# Replacing residues in a nanobody designed against an antitoxin domain protein

The target was the antitoxin Xre/MbcA/ParS toxin-binding domain-containing protein from Gammaproteobacteria.

Target sequence, possibly a single domain: MNDWARSVACGAGLQLGCGRDSTAQARLRDTVDIINRVSEWSGGVGRAFAWFRSQPLPSFGDKTAEELVKEGRADAVKAYLTRIAEGGYA

Starting nanobody, numbered sequentially along the chain: QVQLVESGGGSVQAGGSLRLSCAASGSTLRINMMGWFRQAPGKEREGVAALSNPLGFTYYADSVKGRFTVSLDNAKNTVYLQMNSLKPEDTALYYCAAYRRPTPDWTSESKVAYWGQGTQVTVSA

Here is the predicted structure of the unmutated complex.
Amino acid sequence: MNDWARSVACGAGLQLGCGRDSTAQARLRDTVDIINRVSEWSGGVGRAFAWFRSQPLPSFGDKTAEELVKEGRADAVKAYLTRIAEGGYA
Amino acid sequence: QVQLVESGGGSVQAGGSLRLSCAASGSTLRINMMGWFRQAPGKEREGVAALSNPLGFTYYADSVKGRFTVSLDNAKNTVYLQMNSLKPEDTALYYCAAYRRPTPDWTSESKVAYWGQGTQVTVSA
């Protein structure tokens, strides 16, 4: 495997969080996970992303999912989505 | 069990407006998605609009986009359908629906757990 090619791409700034900020990479993974889960309900990634960035969540003091992920609270957002998936009349 | 009670139906001239209400009661569980279907004489029941409240997604049939707005009052457990610029083609029996769970397949009646008894909307030319 050619490790210098990975180093060059990182050095050129082609990837956010170029191996130096594992928190930023974890937030990106969490963001993708949340958007994928919401896409099952929105019918598309575009609507899910708009929700992620713009929809206030009353259970979280009107913060958006994006704000919660930036605060390190992605697990709270995922738990919230799990409760919605399990909710209903029964 | 959930009970759905529609109100607000009636007769109106083309171009007019009506606001339908559907109050949900009898459940200790939160209902996360509600909507409206309609059935004109001799036609199959069709989806009109739906709202997934905790997520905030709304869904509309193409024939009503821009004219109808679905909304929810959490304090009253009531979903509304504001119908503007009504046309004779909107004449139908309108049913409130509560979905088992949030779904993008909002027009599928198999996803609906509870139905109201319907409220008539009649639009005259």
């Amino acid at each position: 495997m050619n490790d210098w090619a990975r180093s060059v791409a990182c050095g050129a700034g082609l990837q956010l969080g170029c191996g130096r900020d594992s928190t930023a990479q974890a937030r990106l993974r969490d963001t993708v996970d949340i958007i994928n889960r919401v896409s099952e309900w929105s019918g598309g990634v575009g609507r899910a992303f708009a929700w992620f960035r713009s929809q206030p969540l009353p259970s979280f003091g009107d913060k958006t999912a994006e704000e919660l992920v930036k605060e390190g609270r992605a697990d709270a957002v995922k738990a919230y989505l799990t409760r919605i998936a399990e909710g209903g009349y029964a | 069990q959930v009970q759905l009670v529609e109100s607000g139906g009636g007769s109106v001239q083309a171009g007019g407006s009506l606001r339908l209400s559907c109050a949900a009661s009898g459940s200790t569980l939160r209902i996360n998605m509600m909507g409206w279907f309609r059935q004109a004489p001799g036609k199959e029941r069709e989806g009109v609009a739906a709202l997934s409240n905790p997520l905030g997604f709304t869904y509309y049939a193409d024939s009503v986009k821009g004219r109808f707005t679905v909304s929810l009052d959490n304090a009253k457990n009531t979903v509304y359908l504001q119908m503007n610029s009504l046309k004779p083609e909107d004449t139908a029996l309108y049913y409130c629906a509560a979905y088992r769970r949030p779904t993008p397949d909002w027009t599928s009646e198999s996803k609906v757990a509870y139905w109201g008894q319907g409220t008539q909307v009649t639009v005259s030319a």

All structures and outcomes here were computed rather than measured, so read every effect on binding as a prediction.

## p.Asn32Gln and p.Thr58Ile

Together, p.Asn32Gln and p.Thr58Ile made predicted binding neither tighter nor looser than that of the template, the best design so far. In CDR1, Asn32 had only grazed target Ile84, Gly87 and Gly88, whereas the longer glutamine hydrogen-bonded to the Gly87 backbone. In CDR2, position 58 kept its backbone hydrogen bond to target Arg47, which also gained contact with binder Tyr59. The starting design remained the template.

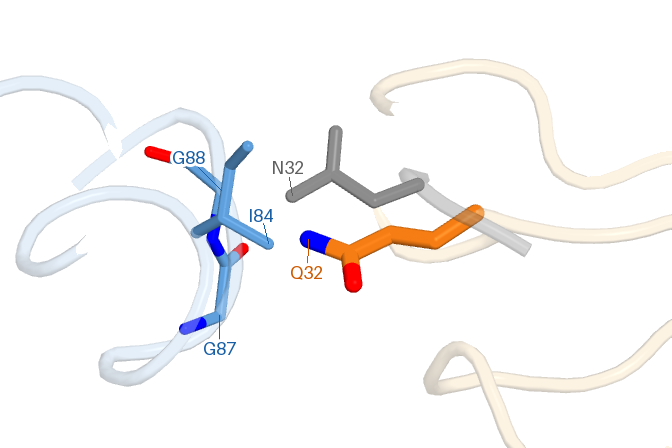
The p.Asn32Gln site, with the old side chain in gray, the new one in orange, and target Ile84, Gly87 and Gly88 in blue. Throughout, dashed lines are the polar contacts of just the one model drawn; some don't hold up in repeat predictions, and the text doesn't count them.

## p.Leu55Ile and p.Pro104Thr

The pairing of p.Leu55Ile with p.Pro104Thr was expected to weaken the complex. Leu55 in CDR2 had nestled against target Trp41, Trp51 and Ile84, and Pro104 in CDR3 against target Glu40 and Trp41. This candidate could not be placed reliably on the target, and the loss could not be assigned to either replacement. It was dropped.

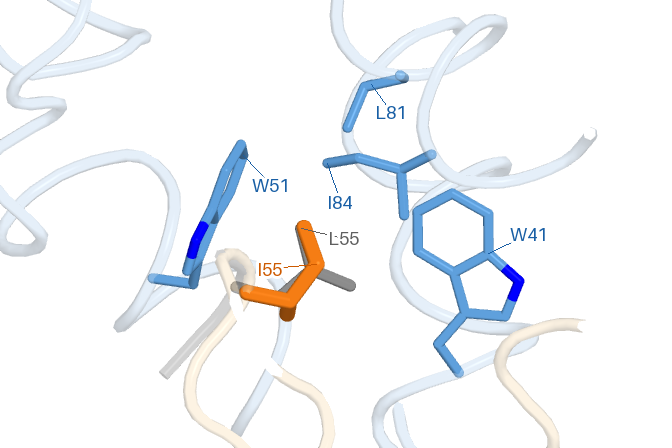
Replacement p.Leu55Ile among target Trp41, Trp51, Leu81 and Ile84.

## p.Leu55Gly

Replacement p.Leu55Gly left the nanobody a weaker predicted binder, and it was discarded. No dependable binding pose emerged. Glycine has no side chain to cover target Trp41, Trp51 and Ile84, so lost hydrophobic packing, perhaps with a floppier CDR2, was a plausible cause.

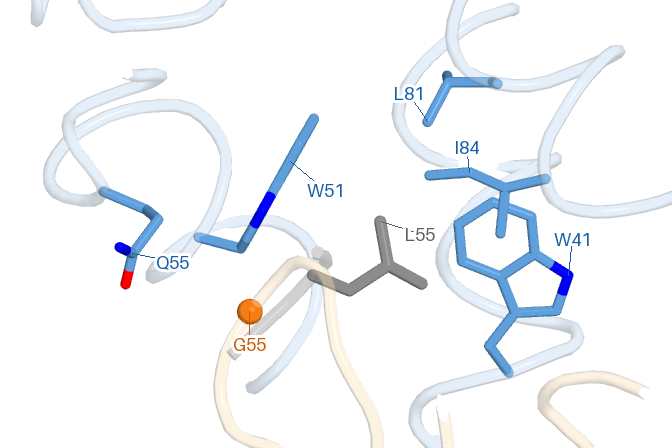
The p.Leu55Gly site with target Trp41, Trp51, Gln55, Leu81 and Ile84.

## p.Phe57Tyr

In the model, p.Phe57Tyr likely made the nanobody a looser binder than the template. Phe57 in CDR2 had pressed against target Val38, Trp41, Ser42, Arg47 and Trp51, but with tyrosine the pose became uncertain. The added hydroxyl may have lacked room or a hydrogen-bond partner in that enclosed spot. Phenylalanine stayed.

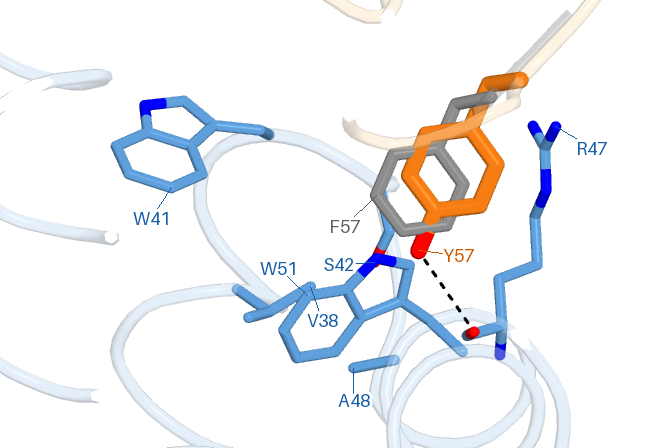
Replacement p.Phe57Tyr surrounded by target Val38, Trp41, Ser42, Arg47 and Trp51.

## p.Leu55Tyr

Note that p.Leu55Tyr was expected to weaken the complex. Leucine's contacts with target Trp41, Trp51 and Ile84 gave way to an arrangement too uncertain to interpret, and the candidate was set aside. Alongside the glycine result, this suggested that the patch preferred a medium-sized hydrophobic side chain to a gap or a long, polar-tipped ring.

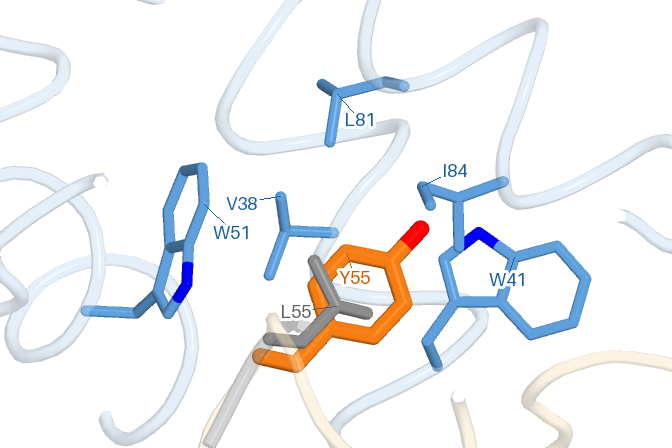
The p.Leu55Tyr site with target Val38, Trp41, Trp51, Leu81 and Ile84.

## p.Arg30Lys

Replacement p.Arg30Lys left the nanobody about as good a binder in the prediction. Arg30 in CDR1 had made no consistent contact, while lysine lay against target Tyr89. The swap preserved the positive charge, and the extra contact apparently added little, so the template stood.

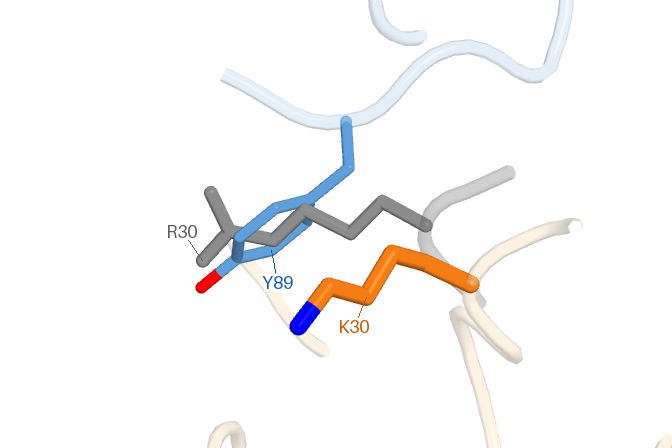
Replacement p.Arg30Lys beside target Tyr89.

## p.Arg100Glu

Relative to the template, p.Arg100Glu likely made modeled binding neither tighter nor looser. Arg100 in CDR3 had brushed target Gly88 and Tyr89, and glutamate only skimmed target Gly87. Neither formed a salt bridge with the target, which may explain why reversing the charge mattered so little. Arginine was retained.

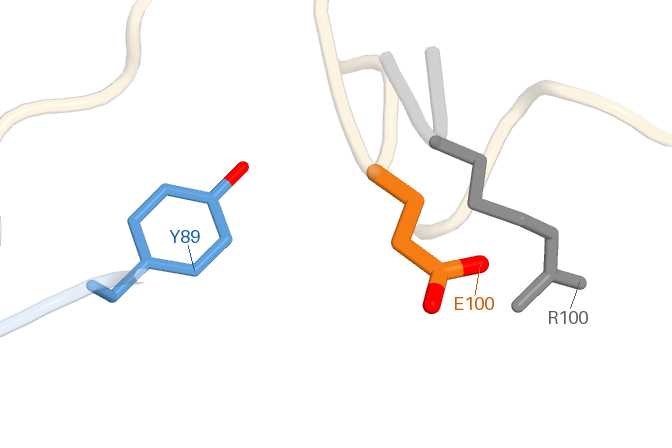
The p.Arg100Glu site with target Tyr89.

## p.Leu55Ile and p.Pro102Val

Combining p.Leu55Ile with p.Pro102Val was expected to strengthen the complex, and this candidate became the template. Ile55 preserved leucine's packing against target Trp41, Trp51 and Ile84 and its backbone hydrogen bond to Trp51. In CDR3, Pro102 had touched target Trp41 and Ile84, while valine rested on Trp41 alone. Elsewhere, binder Val2 and Ile31 gained contact with target Tyr89.

The two branched, nonpolar side chains may have seated the loops better, although neither could be credited alone. Isoleucine was evidently acceptable at position 55, pointing to threonine at 104, or that particular combination, as the earlier problem.

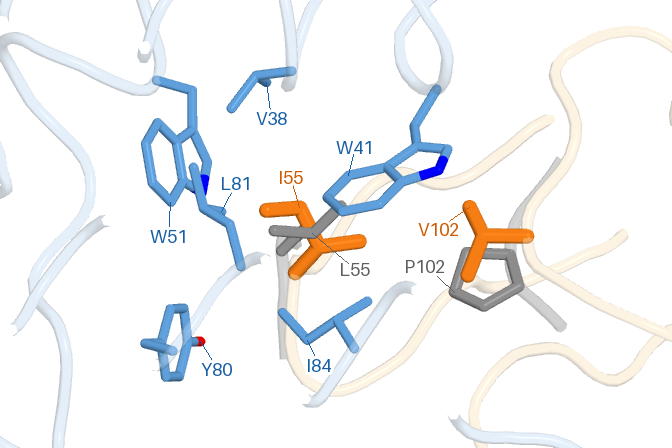
Replacements p.Leu55Ile and p.Pro102Val with target Val38, Trp41, Trp51, Tyr80, Leu81 and Ile84.

## p.Leu29Phe and p.Ser52Ala

The replacements p.Leu29Phe and p.Ser52Ala left predicted binding about equal to that of the new template. Unlike leucine, Phe29 in CDR1 reached target Tyr89, while position 52 in CDR2 made no lasting contact as either serine or alanine. The new aromatic contact brought no evident advantage, and neither replacement was kept.

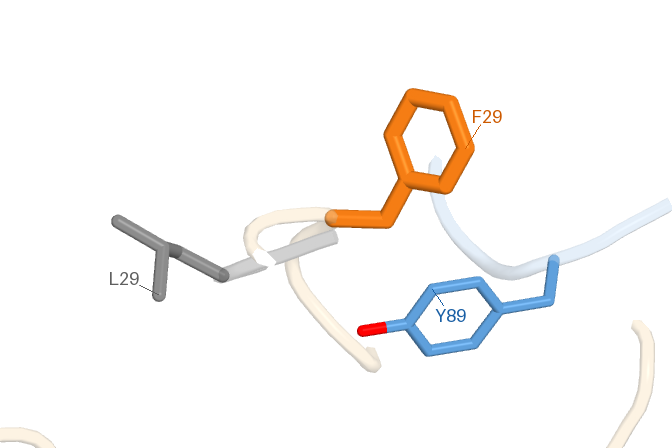
Replacement p.Leu29Phe beside target Tyr89.

## p.Val102Trp

By prediction, p.Val102Trp made the nanobody a far looser binder than the template. Valine had sat against target Trp41, but the tryptophan candidate found no trustworthy pose. Its double ring was probably too bulky for a space that had accommodated proline and valine. Val102 stayed.

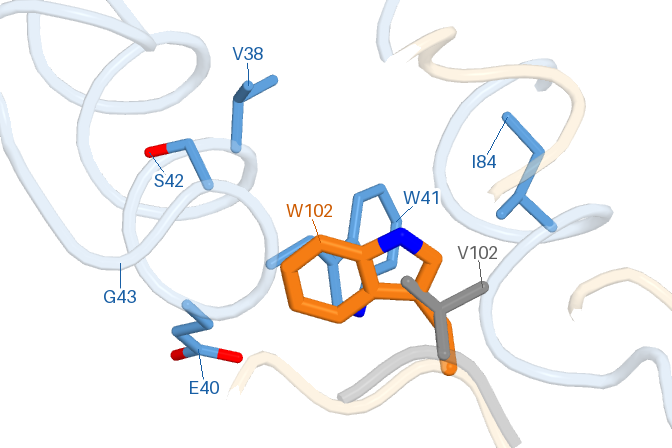
The p.Val102Trp candidate laid onto the template's pose, with target Val38, Glu40, Trp41 and Ile84.

## p.Phe57Arg

Replacement p.Phe57Arg was expected to weaken the complex greatly, and it was rejected. The phenyl ring had fitted among target Val38, Trp41, Ser42, Arg47 and Trp51, whereas arginine yielded no convincing arrangement. Putting a positive charge into largely nonpolar surroundings, next to target Arg47, was probably costly. As with tyrosine, a more polar side chain fared worse here.

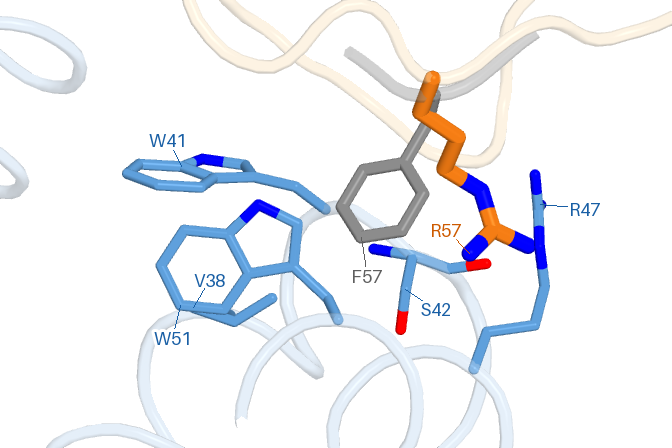
The p.Phe57Arg candidate laid onto the template's pose, with target Val38, Trp41, Ser42, Arg47 and Trp51.

## p.Ser27Phe

With p.Ser27Phe, the nanobody remained a roughly equal binder in the model. Ser27 in CDR1 had no stable partner on the target, and phenylalanine settled against target Tyr89. That tyrosine lies in the target's terminal loop, where mobility may limit the value of extra packing. The template was unchanged.

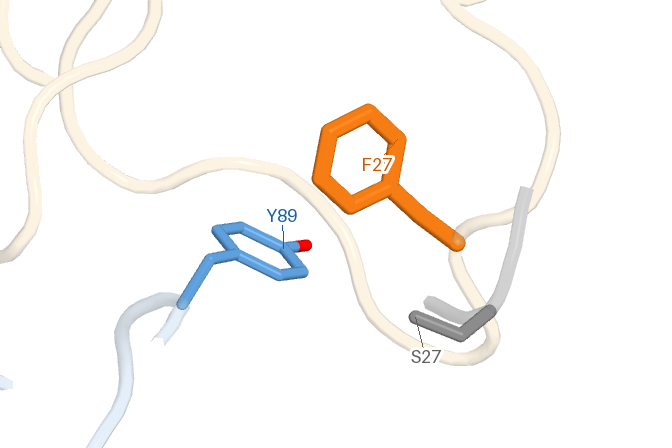
Replacement p.Ser27Phe near target Tyr89, with the template laid onto the candidate's pose.

## p.Tyr114Glu

Compared with the template, p.Tyr114Glu likely made computed binding neither tighter nor looser. Tyr114 in CDR3 had leaned on target Tyr89, and glutamate hydrogen-bonded to it instead, while binder Ile31 lost its contact with that residue. The polar bond may have offset the lost packing. Glutamate was not adopted.

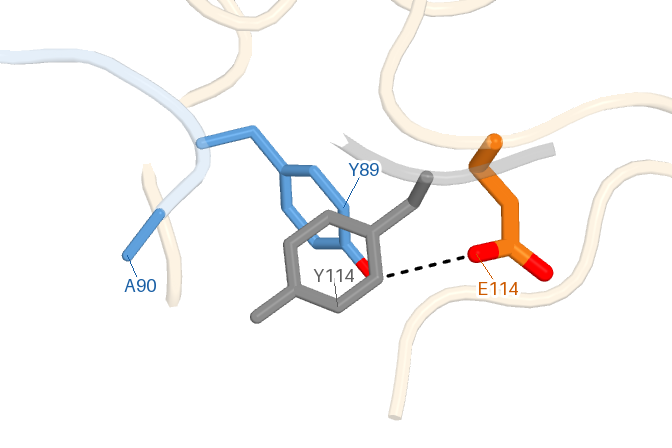
The p.Tyr114Glu site with target Tyr89 and Ala90.

## p.Arg101Ala and p.Ala113Asp

Note that p.Arg101Ala with p.Ala113Asp, both in CDR3, was expected to leave the complex about as stable as before. Arg101 had lightly touched target Ala85 and Gly87, and alanine skimmed target Ile84 through Gly87. Binder position 113 had no regular contact in either form.

Elsewhere, binder Asn32 gained packing against target Ile84, binder Val102 a backbone-to-backbone hydrogen bond with that residue, and binder Tyr59 packing against target Trp41. Meanwhile, binder Val2, Ile31 and Tyr114 all let go of target Tyr89. Gains and losses seemed to cancel, and the template stood.

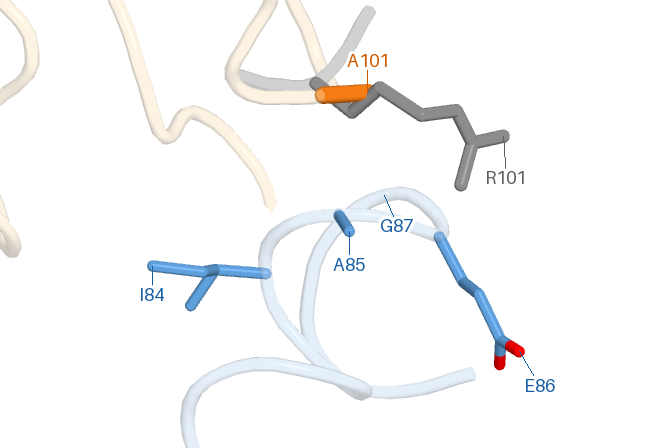
Replacement p.Arg101Ala near target Ile84, Ala85, Glu86 and Gly87, with the template laid onto the candidate's pose.

## p.Val102Asp

Replacement p.Val102Asp left the nanobody a much weaker predicted binder, without a reliable pose, and was discarded. Aspartate is close to valine in size, so chemistry was the likelier problem. A carboxylate would have to shed water to take valine's place against target Trp41, with little in return.

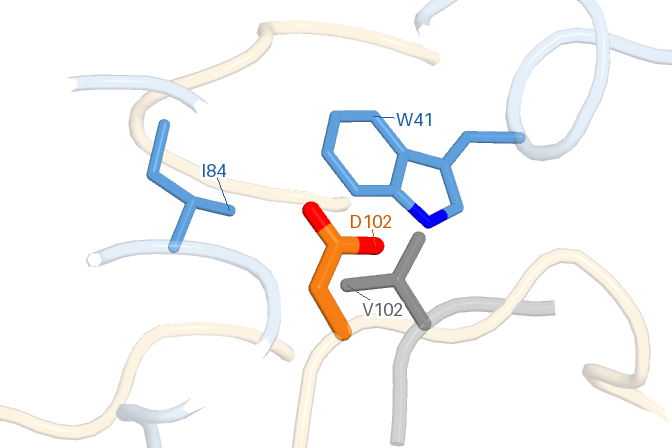
The p.Val102Asp site with target Trp41 and Ile84.

## p.Pro104Ser

In the model, p.Pro104Ser likely made the nanobody a tighter binder than the template. Proline had rested against target Glu40, Trp41 and Gly43. Serine kept the Trp41 contact and added a hydrogen bond to the Glu40 backbone, a plausible source of the gain. Threonine also carries a hydroxyl, but its extra methyl may have fitted poorly, and it had been tried only in a pair on an older template. Ser104 joined Ile55 and Val102 in the template.

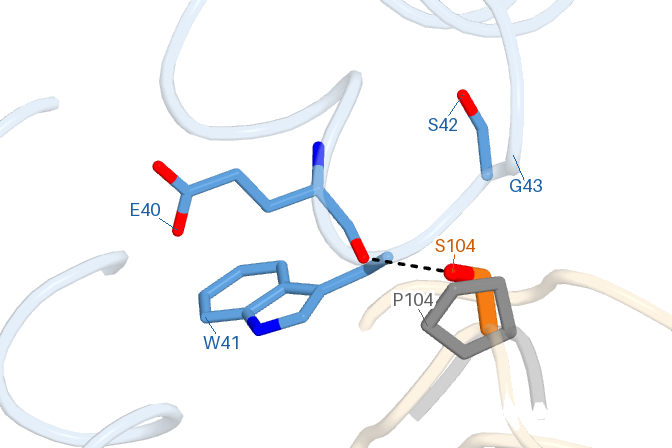
Replacement p.Pro104Ser alongside target Glu40, Trp41, Ser42 and Gly43.

## p.Ile31Val and p.Thr58Asp

Together, p.Ile31Val and p.Thr58Asp were expected to leave the strength of the complex essentially unchanged. The shorter Val31 in CDR1 lost isoleucine's contact with target Tyr89. Binder Asp58 kept the backbone hydrogen bond to target Arg47 and added a salt bridge with it. The effects may have balanced, or each may have been small. Neither replacement was carried forward.

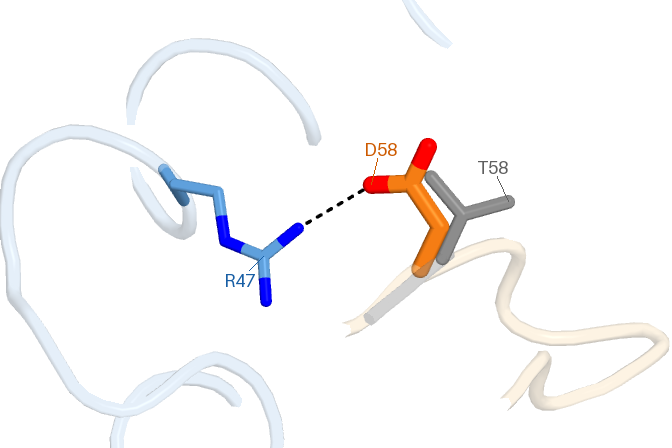
Replacement p.Thr58Asp beside target Arg47.

## p.Ile55Leu and p.Tyr99Trp

The combination of p.Ile55Leu and p.Tyr99Trp left the nanobody a far weaker predicted binder, and it was dropped. Leucine made the same contacts as isoleucine with target Trp41, Trp51 and Ile84, and position 99 in CDR3 had no persistent target contact either way. However, binder Asn32 lost a hydrogen bond to the backbone of target Ile84, and binder Tyr114 came away from target Tyr89.

Contacts at the replaced positions did not explain so large a drop. Tryptophan might have distorted CDR3, but its effect was not separated from that of restoring leucine.

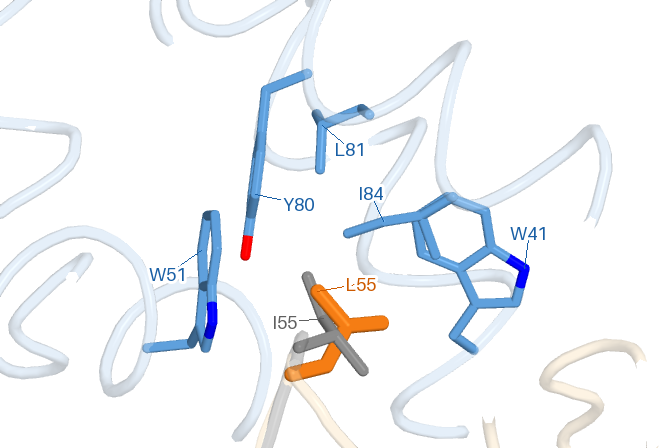
The p.Ile55Leu site with target Trp41, Trp51, Tyr80, Leu81 and Ile84.

## p.Tyr114Phe

Relative to the template, p.Tyr114Phe likely tightened modeled binding, and it was kept. The ring still lay against target Tyr89, but contacts changed around it. Binder Arg100 and Arg101 gained hydrogen bonds to the backbones of target Ala90 and Tyr89, respectively, and binder Arg30 met target Gly88. Binder Asn32 lost its bond to the backbone of target Ile84. Removing the hydroxyl may have let the target's tail settle more closely along CDR3.

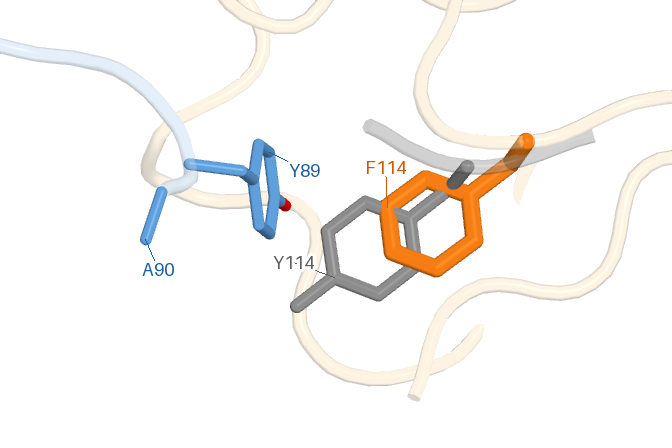
Replacement p.Tyr114Phe with target Tyr89 and Ala90.

## The resulting nanobody

The best design carried p.Leu55Ile, p.Pro102Val, p.Pro104Ser and p.Tyr114Phe. It was predicted to bind far better than the starting nanobody, and its interface was modeled with confidence.

Final sequence: QVQLVESGGGSVQAGGSLRLSCAASGSTLRINMMGWFRQAPGKEREGVAALSNPIGFTYYADSVKGRFTVSLDNAKNTVYLQMNSLKPEDTALYYCAAYRRVTSDWTSESKVAFWGQGTQVTVSA

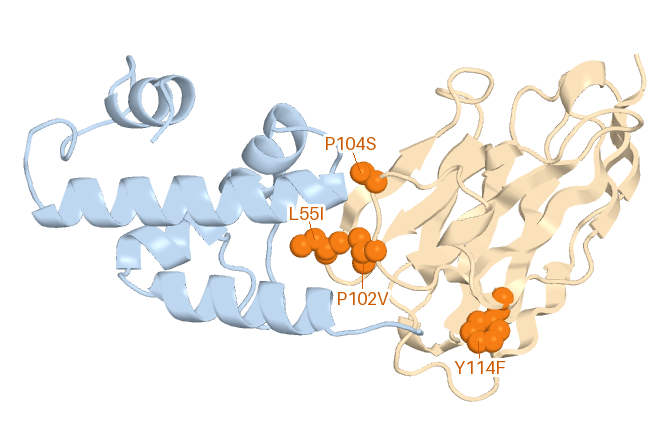
The whole final complex, with the target in pale blue, the binder in pale orange, and the side chains that differ from the start as orange spheres.

## What this target wants from a binder

The predictions favored a closely fitted nonpolar core around target Trp41, Trp51 and Ile84. On the binder, that meant phenylalanine at 57, a medium aliphatic residue at 55 and a compact hydrophobic one at 102, with Ile55 and Val102 the preferred pair. They disfavored tyrosine or arginine at 57, glycine or tyrosine at 55, and tryptophan or aspartate at 102.

Around that core, the favored design used hydrogen bonds: a small serine at binder position 104 reached the backbone of target Glu40, binder Tyr59 bonded to the backbone of target Trp41, and binder Thr58 made a backbone bond to target Arg47 that survived changes of side chain.

At the target's tail, the predictions favored binder Phe114 against target Tyr89, with binder Arg30, Arg100 and Arg101 bonding to the nearby target backbone. Simply adding CDR1 packing against that tyrosine brought no clear predicted benefit. Positions without direct contact also deserved caution, since tryptophan at binder position 99, paired with leucine at 55, sharply weakened predicted binding.